The target is a phycobilisome protein from Bacillaceae, or possibly one domain of it: MIDIGKKYEEVISRSVKEIFVKYPELDEKFGERGRQKCYEDNVYHFQYLETSAGLGSAKVFTDYALWLNSVLVSRGMSTDHLIDNFRSIITALEAHPEVENGDKFTDHLHQAIYALEESDGTEEVDRPSL

The starting binder is an antibody Fv made of VH and VL chains: VH: QVQLVESGAEVKKPGSSVKVSCKASGGSSGISIISWVRQAPGQGPEWMGGIIPPYDLAKYAPKFQGRVTITADDFAGTVYMELSSLRSEDTAMYYCAKLHYQPPPKGLDVWGKGTTVTVSS VL: QSVLTQPPSVSAAPGQKVTISCSGSSSDIGSNSVSWYQQLPGTAPKLLIYDNSKRASGIPDRFSGSKSGTSATLGITGLQTGDEADYYCGTVDKILPIESVFGGGTKLTVL

Folding the sequences together gives this model.
Amino acid sequence: MIDIGKKYEEVISRSVKEIFVKYPELDEKFGERGRQKCYEDNVYHFQYLETSAGLGSAKVFTDYALWLNSVLVSRGMSTDHLIDNFRSIITALEAHPEVENGDKFTDHLHQAIYALEESDGTEEVDRPSL
Amino acid sequence: QVQLVESGAEVKKPGSSVKVSCKASGGSSGISIISWVRQAPGQGPEWMGGIIPPYDLAKYAPKFQGRVTITADDFAGTVYMELSSLRSEDTAMYYCAKLHYQPPPKGLDVWGKGTTVTVSS
Amino acid sequence: QSVLTQPPSVSAAPGQKVTISCSGSSSDIGSNSVSWYQQLPGTAPKLLIYDNSKRASGIPDRFSGSKSGTSATLGITGLQTGDEADYYCGTVDKILPIESVFGGGTKLTVL
């Protein structure tokens, strides 16, 4: 029984708050629904961080990050929004040393940011050939 | 355990439209992709399209492009498929099916029982 | 999307082994993950194999899958009468797994 949203509630809430401090236009443009979607995205991030940490492989999380970026870019978001979300989680984890596996999560988040920056651009994420 | 339930069977006239719903129930973890797959009598399954509900990102098979619309109410856990300009060859069993995203992706691992759409005069 | 080609039927005796082939192209099987589905009469398809060779939960190890180039193979050993069904290959896009393609199907008869 895993309720990831509840388990990481304080870290997720802090990350979401920081995102909307940085990008107040998101609150203006999307309102409460936008905040709730941002919260849900952060729940997904922690679900995949737990899997990645449990398997001892950053690749699980970095593959998820690259995939999610291609979905978000398809919906008109920029890669920078996802990178900043991951940075906000790292900052929140620093403020919450009680979180089990926080060091592993931070390491995997850094590797995901690196992978996103290597493939970054408004043009193409690492796509399979047609 | 995730379960998918399609709306009830429908009988339609040629030229009309049908909208079928698919309600997900049970616990879920991670991101799901919901596909609509049809199967005419004596035929194999045919992918019509799919959607990632949290992001409202839909894709369609070229054969159905322009006639099919897939939408989601992610809060309600429901996905809809609307097929317009119905013809007799659209008579089939219609399934919704779920792919749980994880690396590597698992294919369509949960299927509804299906619902029949019959197109006759 | 691409057409995946399967033999229309295969048969073997109980206890024997059978293989079912799936032929495609570099843009479908070559580039994407292959899955296999079993459809018993009157039921929805059921996932057997994903990512070319991984068994879905609860699938016994007498079901196996492999992929080489633009072809994939489902293997079934220790055939049982309950394995008599239609079998479909399919591909799922490796990066953005919304798009799916199915083969035409193979009817397995256990004699």

The site is a helical surface where the target's aromatic Tyr44, Tyr48, Tyr64 and Trp67 adjoin the aliphatic Leu68, Val71 and Leu72, with polar residues such as Asp41, Gln47 and Arg75 around them. At the start, CDR-H1 and CDR-H3 meet the aromatic group, CDR-H2 covers the aliphatic patch, and CDR-L3 touches Trp67. Binder residues are marked VH or VL, and unmarked residues belong to the target. Numbering runs sequentially along each chain and follows no antibody scheme. All structures and binding outcomes are computed, and none has been measured.

The first candidate changes VH glycine 30 to tyrosine in CDR-H1, and predicted engagement of the target intensifies. Glycine offers only a backbone hydrogen bond to Gln47, whereas tyrosine lies against Gln47 and Tyr48 and hydrogen bonds to Thr51. Neighbouring VH Ser29 gains contact with Ile4 and Gln47, although VH Leu57 loses Ser74 and VH Pro103 loses Asp63. A ring tipped with a hydroxyl appears well suited to this partly aromatic, partly polar surface. The substitution is carried forward in the running best.

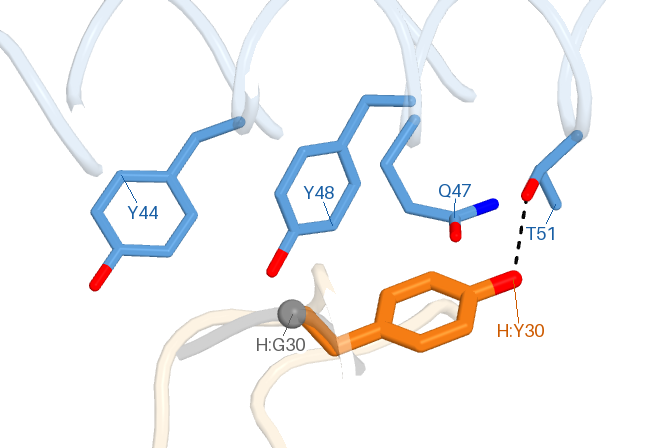
VH glycine 30 to tyrosine is shown with the old residue in gray, the new one in orange, and target Tyr44, Gln47, Tyr48 and Thr51 in blue. Here and below, any dashes link polar atoms that lie close in one sampled model; the text counts only contacts that most of the models share.

Changing VH serine 29 to leucine, also in CDR-H1, makes the Fv bind worse in the prediction. Serine rests against Ile4 and Gln47, and leucine gives up both to reach Met1 at the target's N-terminus. Farther away, VH Pro103 shifts from Val60 to Asp63. The larger side chain may not fit where serine sits, and serine is retained.

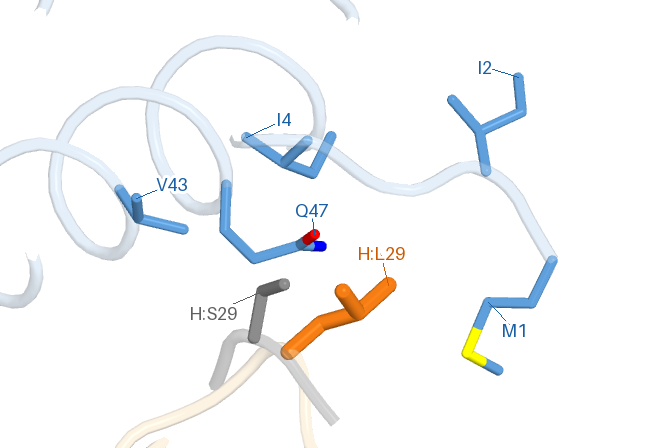
VH serine 29 to leucine is shown with target Met1, Ile2, Ile4, Val43 and Gln47.

Substitution of VH tyrosine 30 to methionine is predicted to render the binder less potent at binding than the running best. Methionine still lies against Gln47 and Tyr48, but the hydrogen bond to Thr51 disappears. This suggests that covering the surface supplies only part of tyrosine's benefit, with the rest coming from its hydroxyl or its rigid ring. The candidate is set aside.

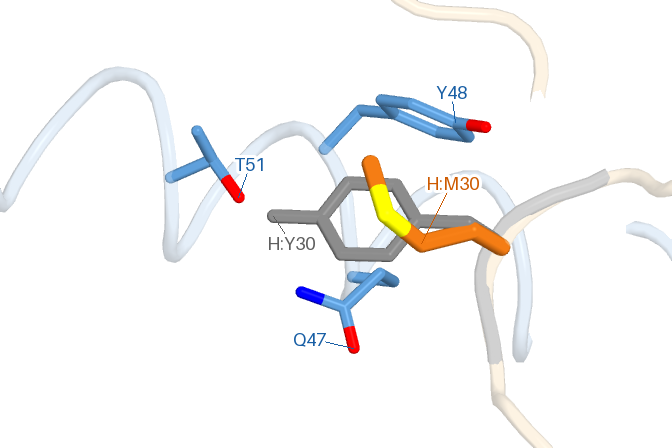
VH tyrosine 30 to methionine is shown with target Gln47, Tyr48 and Thr51.

At the same position, VH tyrosine 30 to isoleucine is expected to lower affinity sharply. Isoleucine only grazes Tyr44, Gln47 and Tyr48 and makes no bond to Thr51. Among the changes elsewhere, VH Ser29 loses Ile4 and VH Tyr101 no longer lies against Tyr48. A short side chain branched near the backbone probably cannot cover the surface that tyrosine, and even flexible methionine, can reach. Tyrosine stays.

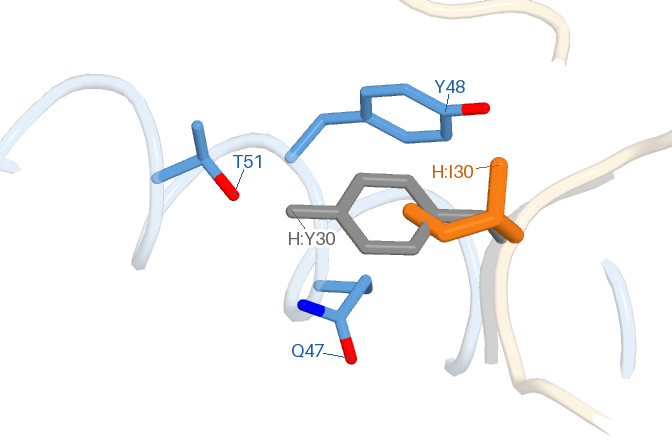
VH tyrosine 30 to isoleucine is shown with target Gln47, Tyr48 and Thr51.

With VH tyrosine 101 to arginine in CDR-H3, modelled engagement of the target wanes steeply. The tyrosine nestles among Tyr48, Tyr64 and Trp67, hydrogen bonds to the backbone of Asp63, and bonds through its own backbone to Tyr48. The arginine variant cannot be placed reliably on the target, so its contacts are unknown. A flexible, charged side chain is plausibly a poor replacement for a ring in this aromatic cluster. The running best is unchanged.

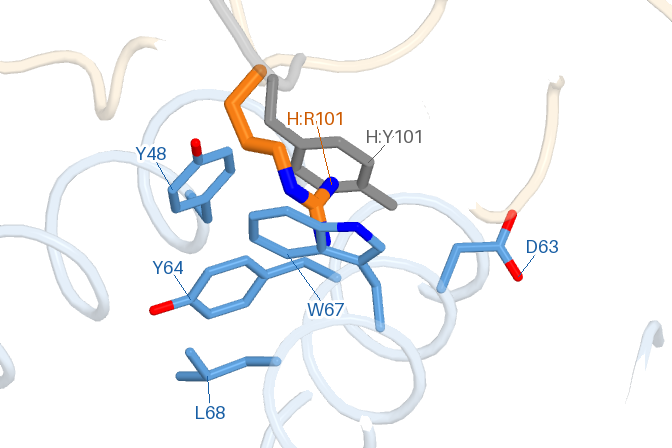
VH tyrosine 101 to arginine is shown laid onto the earlier design's pose, with target Tyr48, Asp63, Tyr64, Trp67 and Leu68.

In CDR-H2, VH proline 54 to glutamate makes computed binding far worse. Both residues contact Tyr44, but glutamate lacks the backbone hydrogen bond to Lys37. CDR-H1 is also affected: VH Ser29 gains a hydrogen bond to Gln47 but loses Ile4, and VH Ile31 loses its packing against Tyr48. Proline may hold the loop in a useful shape, and a carboxylate may be unwelcome near the acidic Glu40 and Asp41. Proline is kept.

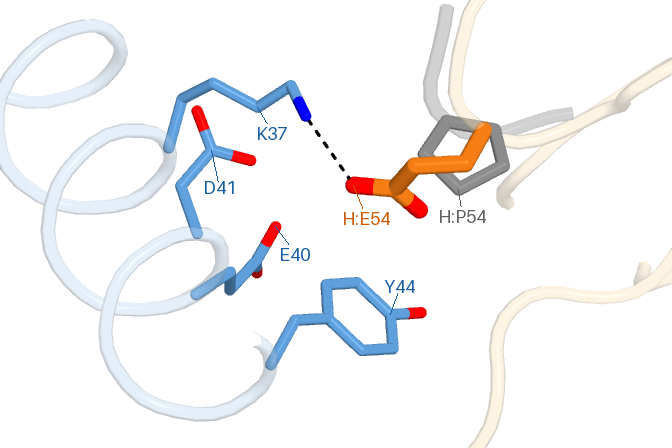
VH proline 54 to glutamate is shown with target Lys37, Glu40, Asp41 and Tyr44.

Relative to the running best, VH serine 29 to phenylalanine is predicted to give a less potent binder. The ring keeps contact with Gln47 but exchanges Ile4 for Asp3, a charged partner that offers little to a nonpolar side chain. Leucine and phenylalanine both lose Ile4 and both fare worse, which suggests that this position suits a small residue. Serine again remains.

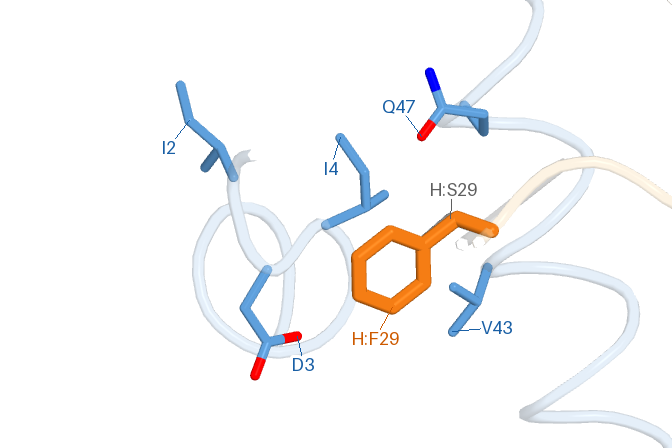
VH serine 29 to phenylalanine is shown with target Ile2, Asp3, Ile4, Val43 and Gln47.

In CDR-L3, VL isoleucine 95 to alanine is expected to raise affinity for the target. Isoleucine contacts Ser129 near the target's C-terminus, while alanine loses that contact and merely brushes Trp67. The contacts do not explain the gain, although removing bulk may let the loop settle more easily. This candidate becomes the running best.

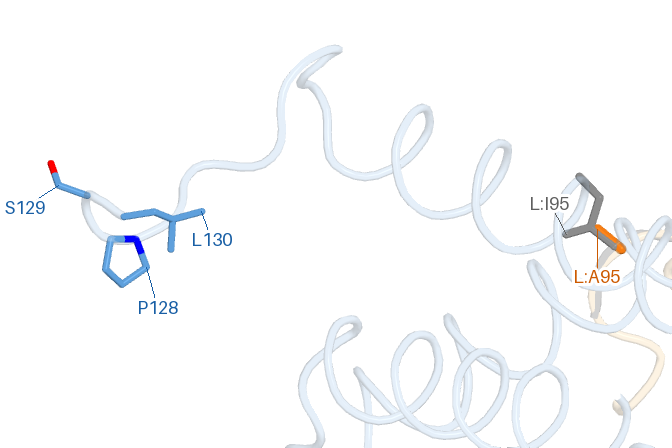
VL isoleucine 95 to alanine is shown with target Pro128, Ser129 and Leu130.

After substitution of VL alanine 95 to threonine, predicted engagement persists essentially unchanged. Threonine, like alanine, makes only glancing contact with Trp67, and its hydroxyl finds no partner on the target. The position seems to accept either of these residues, both smaller than the original isoleucine. Alanine is carried forward.

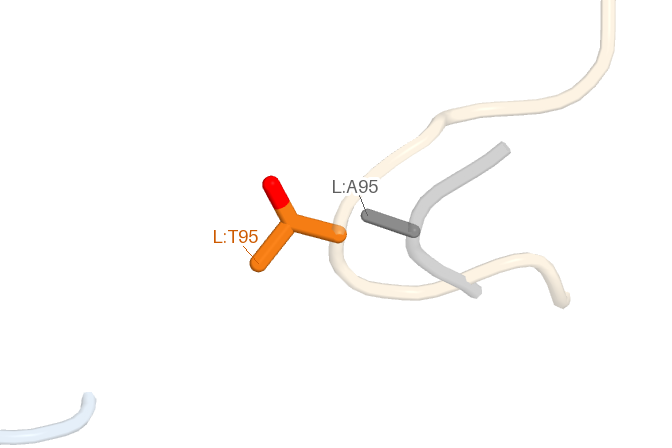
VL alanine 95 to threonine is shown, with no target residue close enough to be drawn.

Farther along CDR-L3, VL proline 97 to tyrosine makes the Fv bind better in the model. Both residues lie against Trp67, but contacts change elsewhere. VH Ile31 gains Tyr64, VH Asp56 forms a backbone hydrogen bond to Arg75, and VH Leu57 regains Ser74, while VH Pro103 loses Val60. The benefit may come from pairing an aromatic ring with the tryptophan, from a small reseating of VH, or from both. The substitution joins the running best.

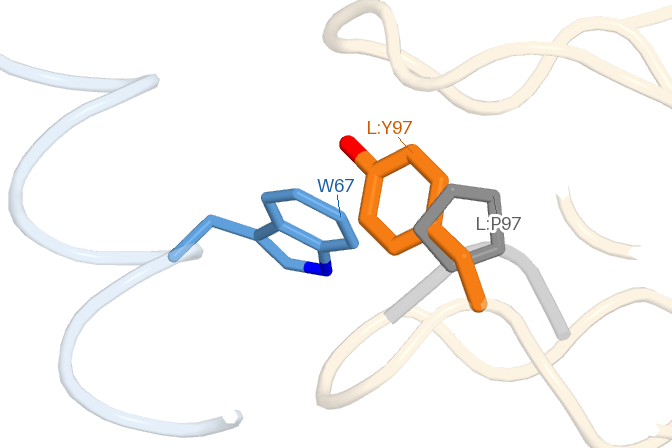
VL proline 97 to tyrosine is shown with target Trp67.

In CDR-H1, VH isoleucine 31 to threonine is predicted to render the binder far less potent at binding than the running best. Isoleucine touches Tyr44, Tyr48, Tyr64 and Trp67, and its backbone hydrogen bonds to Tyr48. No dependable bound arrangement emerges for the threonine variant. A likely reason is the cost of burying a hydroxyl in a pocket that suits hydrocarbon. Isoleucine stays.

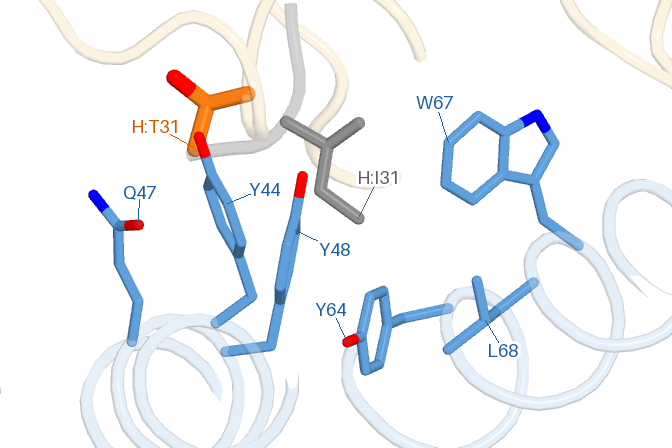
VH isoleucine 31 to threonine is shown with target Tyr44, Gln47, Tyr48, Tyr64, Trp67 and Leu68.

Changing VH tyrosine 101 to proline is expected to lower affinity. Proline keeps contact with Trp67 but loses Tyr48, Tyr64 and both hydrogen bonds. VH Pro103 picks up Asp63, yet VH Ile31 loses packing against Tyr48 and Tyr64, and VH Asp56 loses its backbone bond to Arg75. The penalty is smaller than with arginine, perhaps because proline is uncharged, but neither seems able to replace tyrosine's combination of ring and hydroxyl. The candidate is not kept.

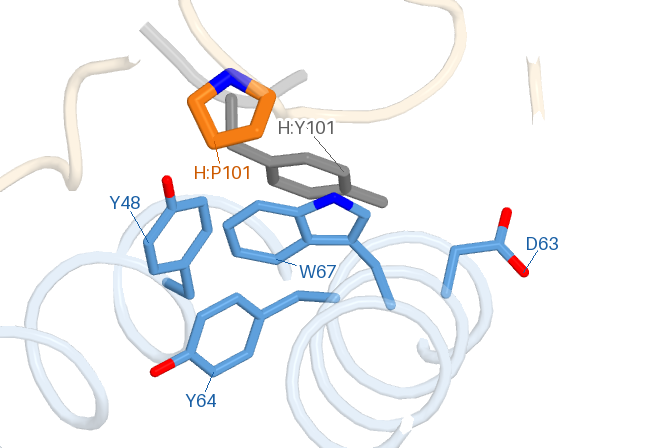
VH tyrosine 101 to proline is shown with target Tyr48, Asp63, Tyr64 and Trp67.

With VH leucine 57 to methionine in CDR-H2, computed engagement stays about the same. Either side chain covers Val71, Ser74 and Arg75, and the loss of contact between VL Leu96 and Val71 has no evident net cost. A nonpolar side chain of roughly this size appears sufficient. Leucine remains in the running best.

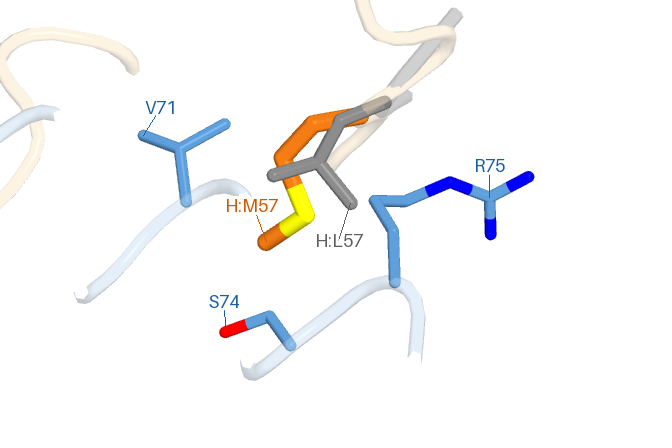
VH leucine 57 to methionine is shown with target Val71, Ser74 and Arg75.

Substitution of VH isoleucine 31 to valine makes no appreciable difference to predicted binding. Valine no longer presses against Tyr48 or Tyr64, but it keeps Tyr44, Trp67 and the backbone hydrogen bond to Tyr48. Because valine and threonine are nearly the same shape, their contrasting outcomes point to polarity, more than size, as threonine's liability. Isoleucine is retained.

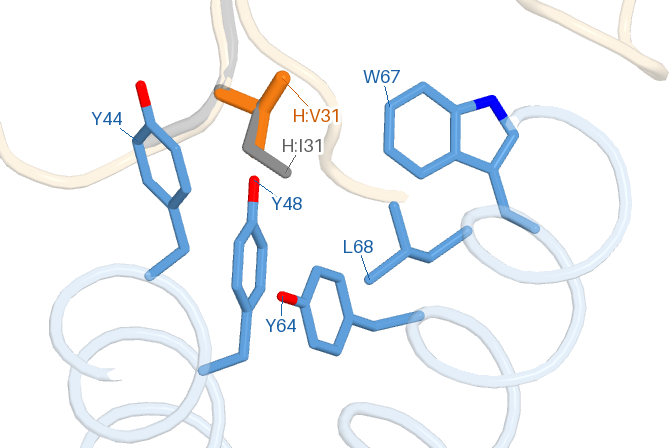
VH isoleucine 31 to valine is shown with target Tyr44, Tyr48, Tyr64, Trp67 and Leu68.

The best design overall combines VH glycine 30 to tyrosine, VL isoleucine 95 to alanine and VL proline 97 to tyrosine. It is predicted to bind far better than the starting Fv, and its interface is modelled with confidence.

Its sequence is: VH: QVQLVESGAEVKKPGSSVKVSCKASGGSSYISIISWVRQAPGQGPEWMGGIIPPYDLAKYAPKFQGRVTITADDFAGTVYMELSSLRSEDTAMYYCAKLHYQPPPKGLDVWGKGTTVTVSS VL: QSVLTQPPSVSAAPGQKVTISCSGSSSDIGSNSVSWYQQLPGTAPKLLIYDNSKRASGIPDRFSGSKSGTSATLGITGLQTGDEADYYCGTVDKALYIESVFGGGTKLTVL

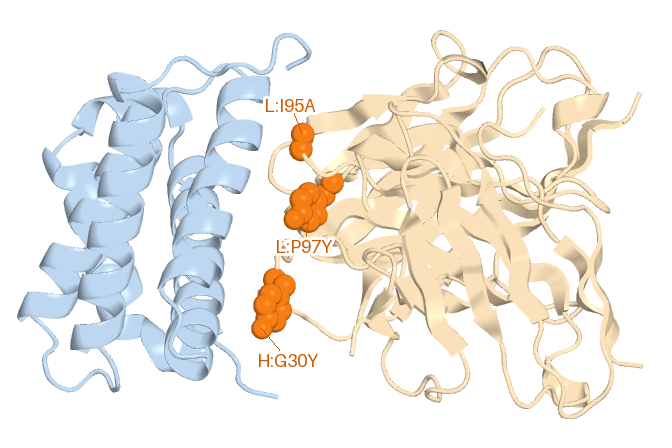
The whole final complex is shown with the target in pale blue, the binder in pale orange, and the side chains that differ from the start as orange spheres.

The predictions favor a binder that surrounds the target's Tyr44, Tyr48, Tyr64 and Trp67 with aromatic and aliphatic side chains. Tyrosine is preferred at VH 30 and VH 101, where it adds hydrogen bonds to ring packing, and at VL 97 beside Trp67. VH 31 suits nonpolar isoleucine or valine, VH 54 suits proline, and VH 57 accepts leucine or methionine. Small residues do best at VH 29 and VL 95. VH Ile52 and VH Tyr55 cover the aliphatic patch and VH Asp56 forms a salt bridge with Arg75, although no candidate tests these positions. The predictions disfavor bulk at VH 29, aliphatic replacements at VH 30, a polar side chain at VH 31, an acidic one at VH 54, and loss of the aromatic ring at VH 101, especially to arginine.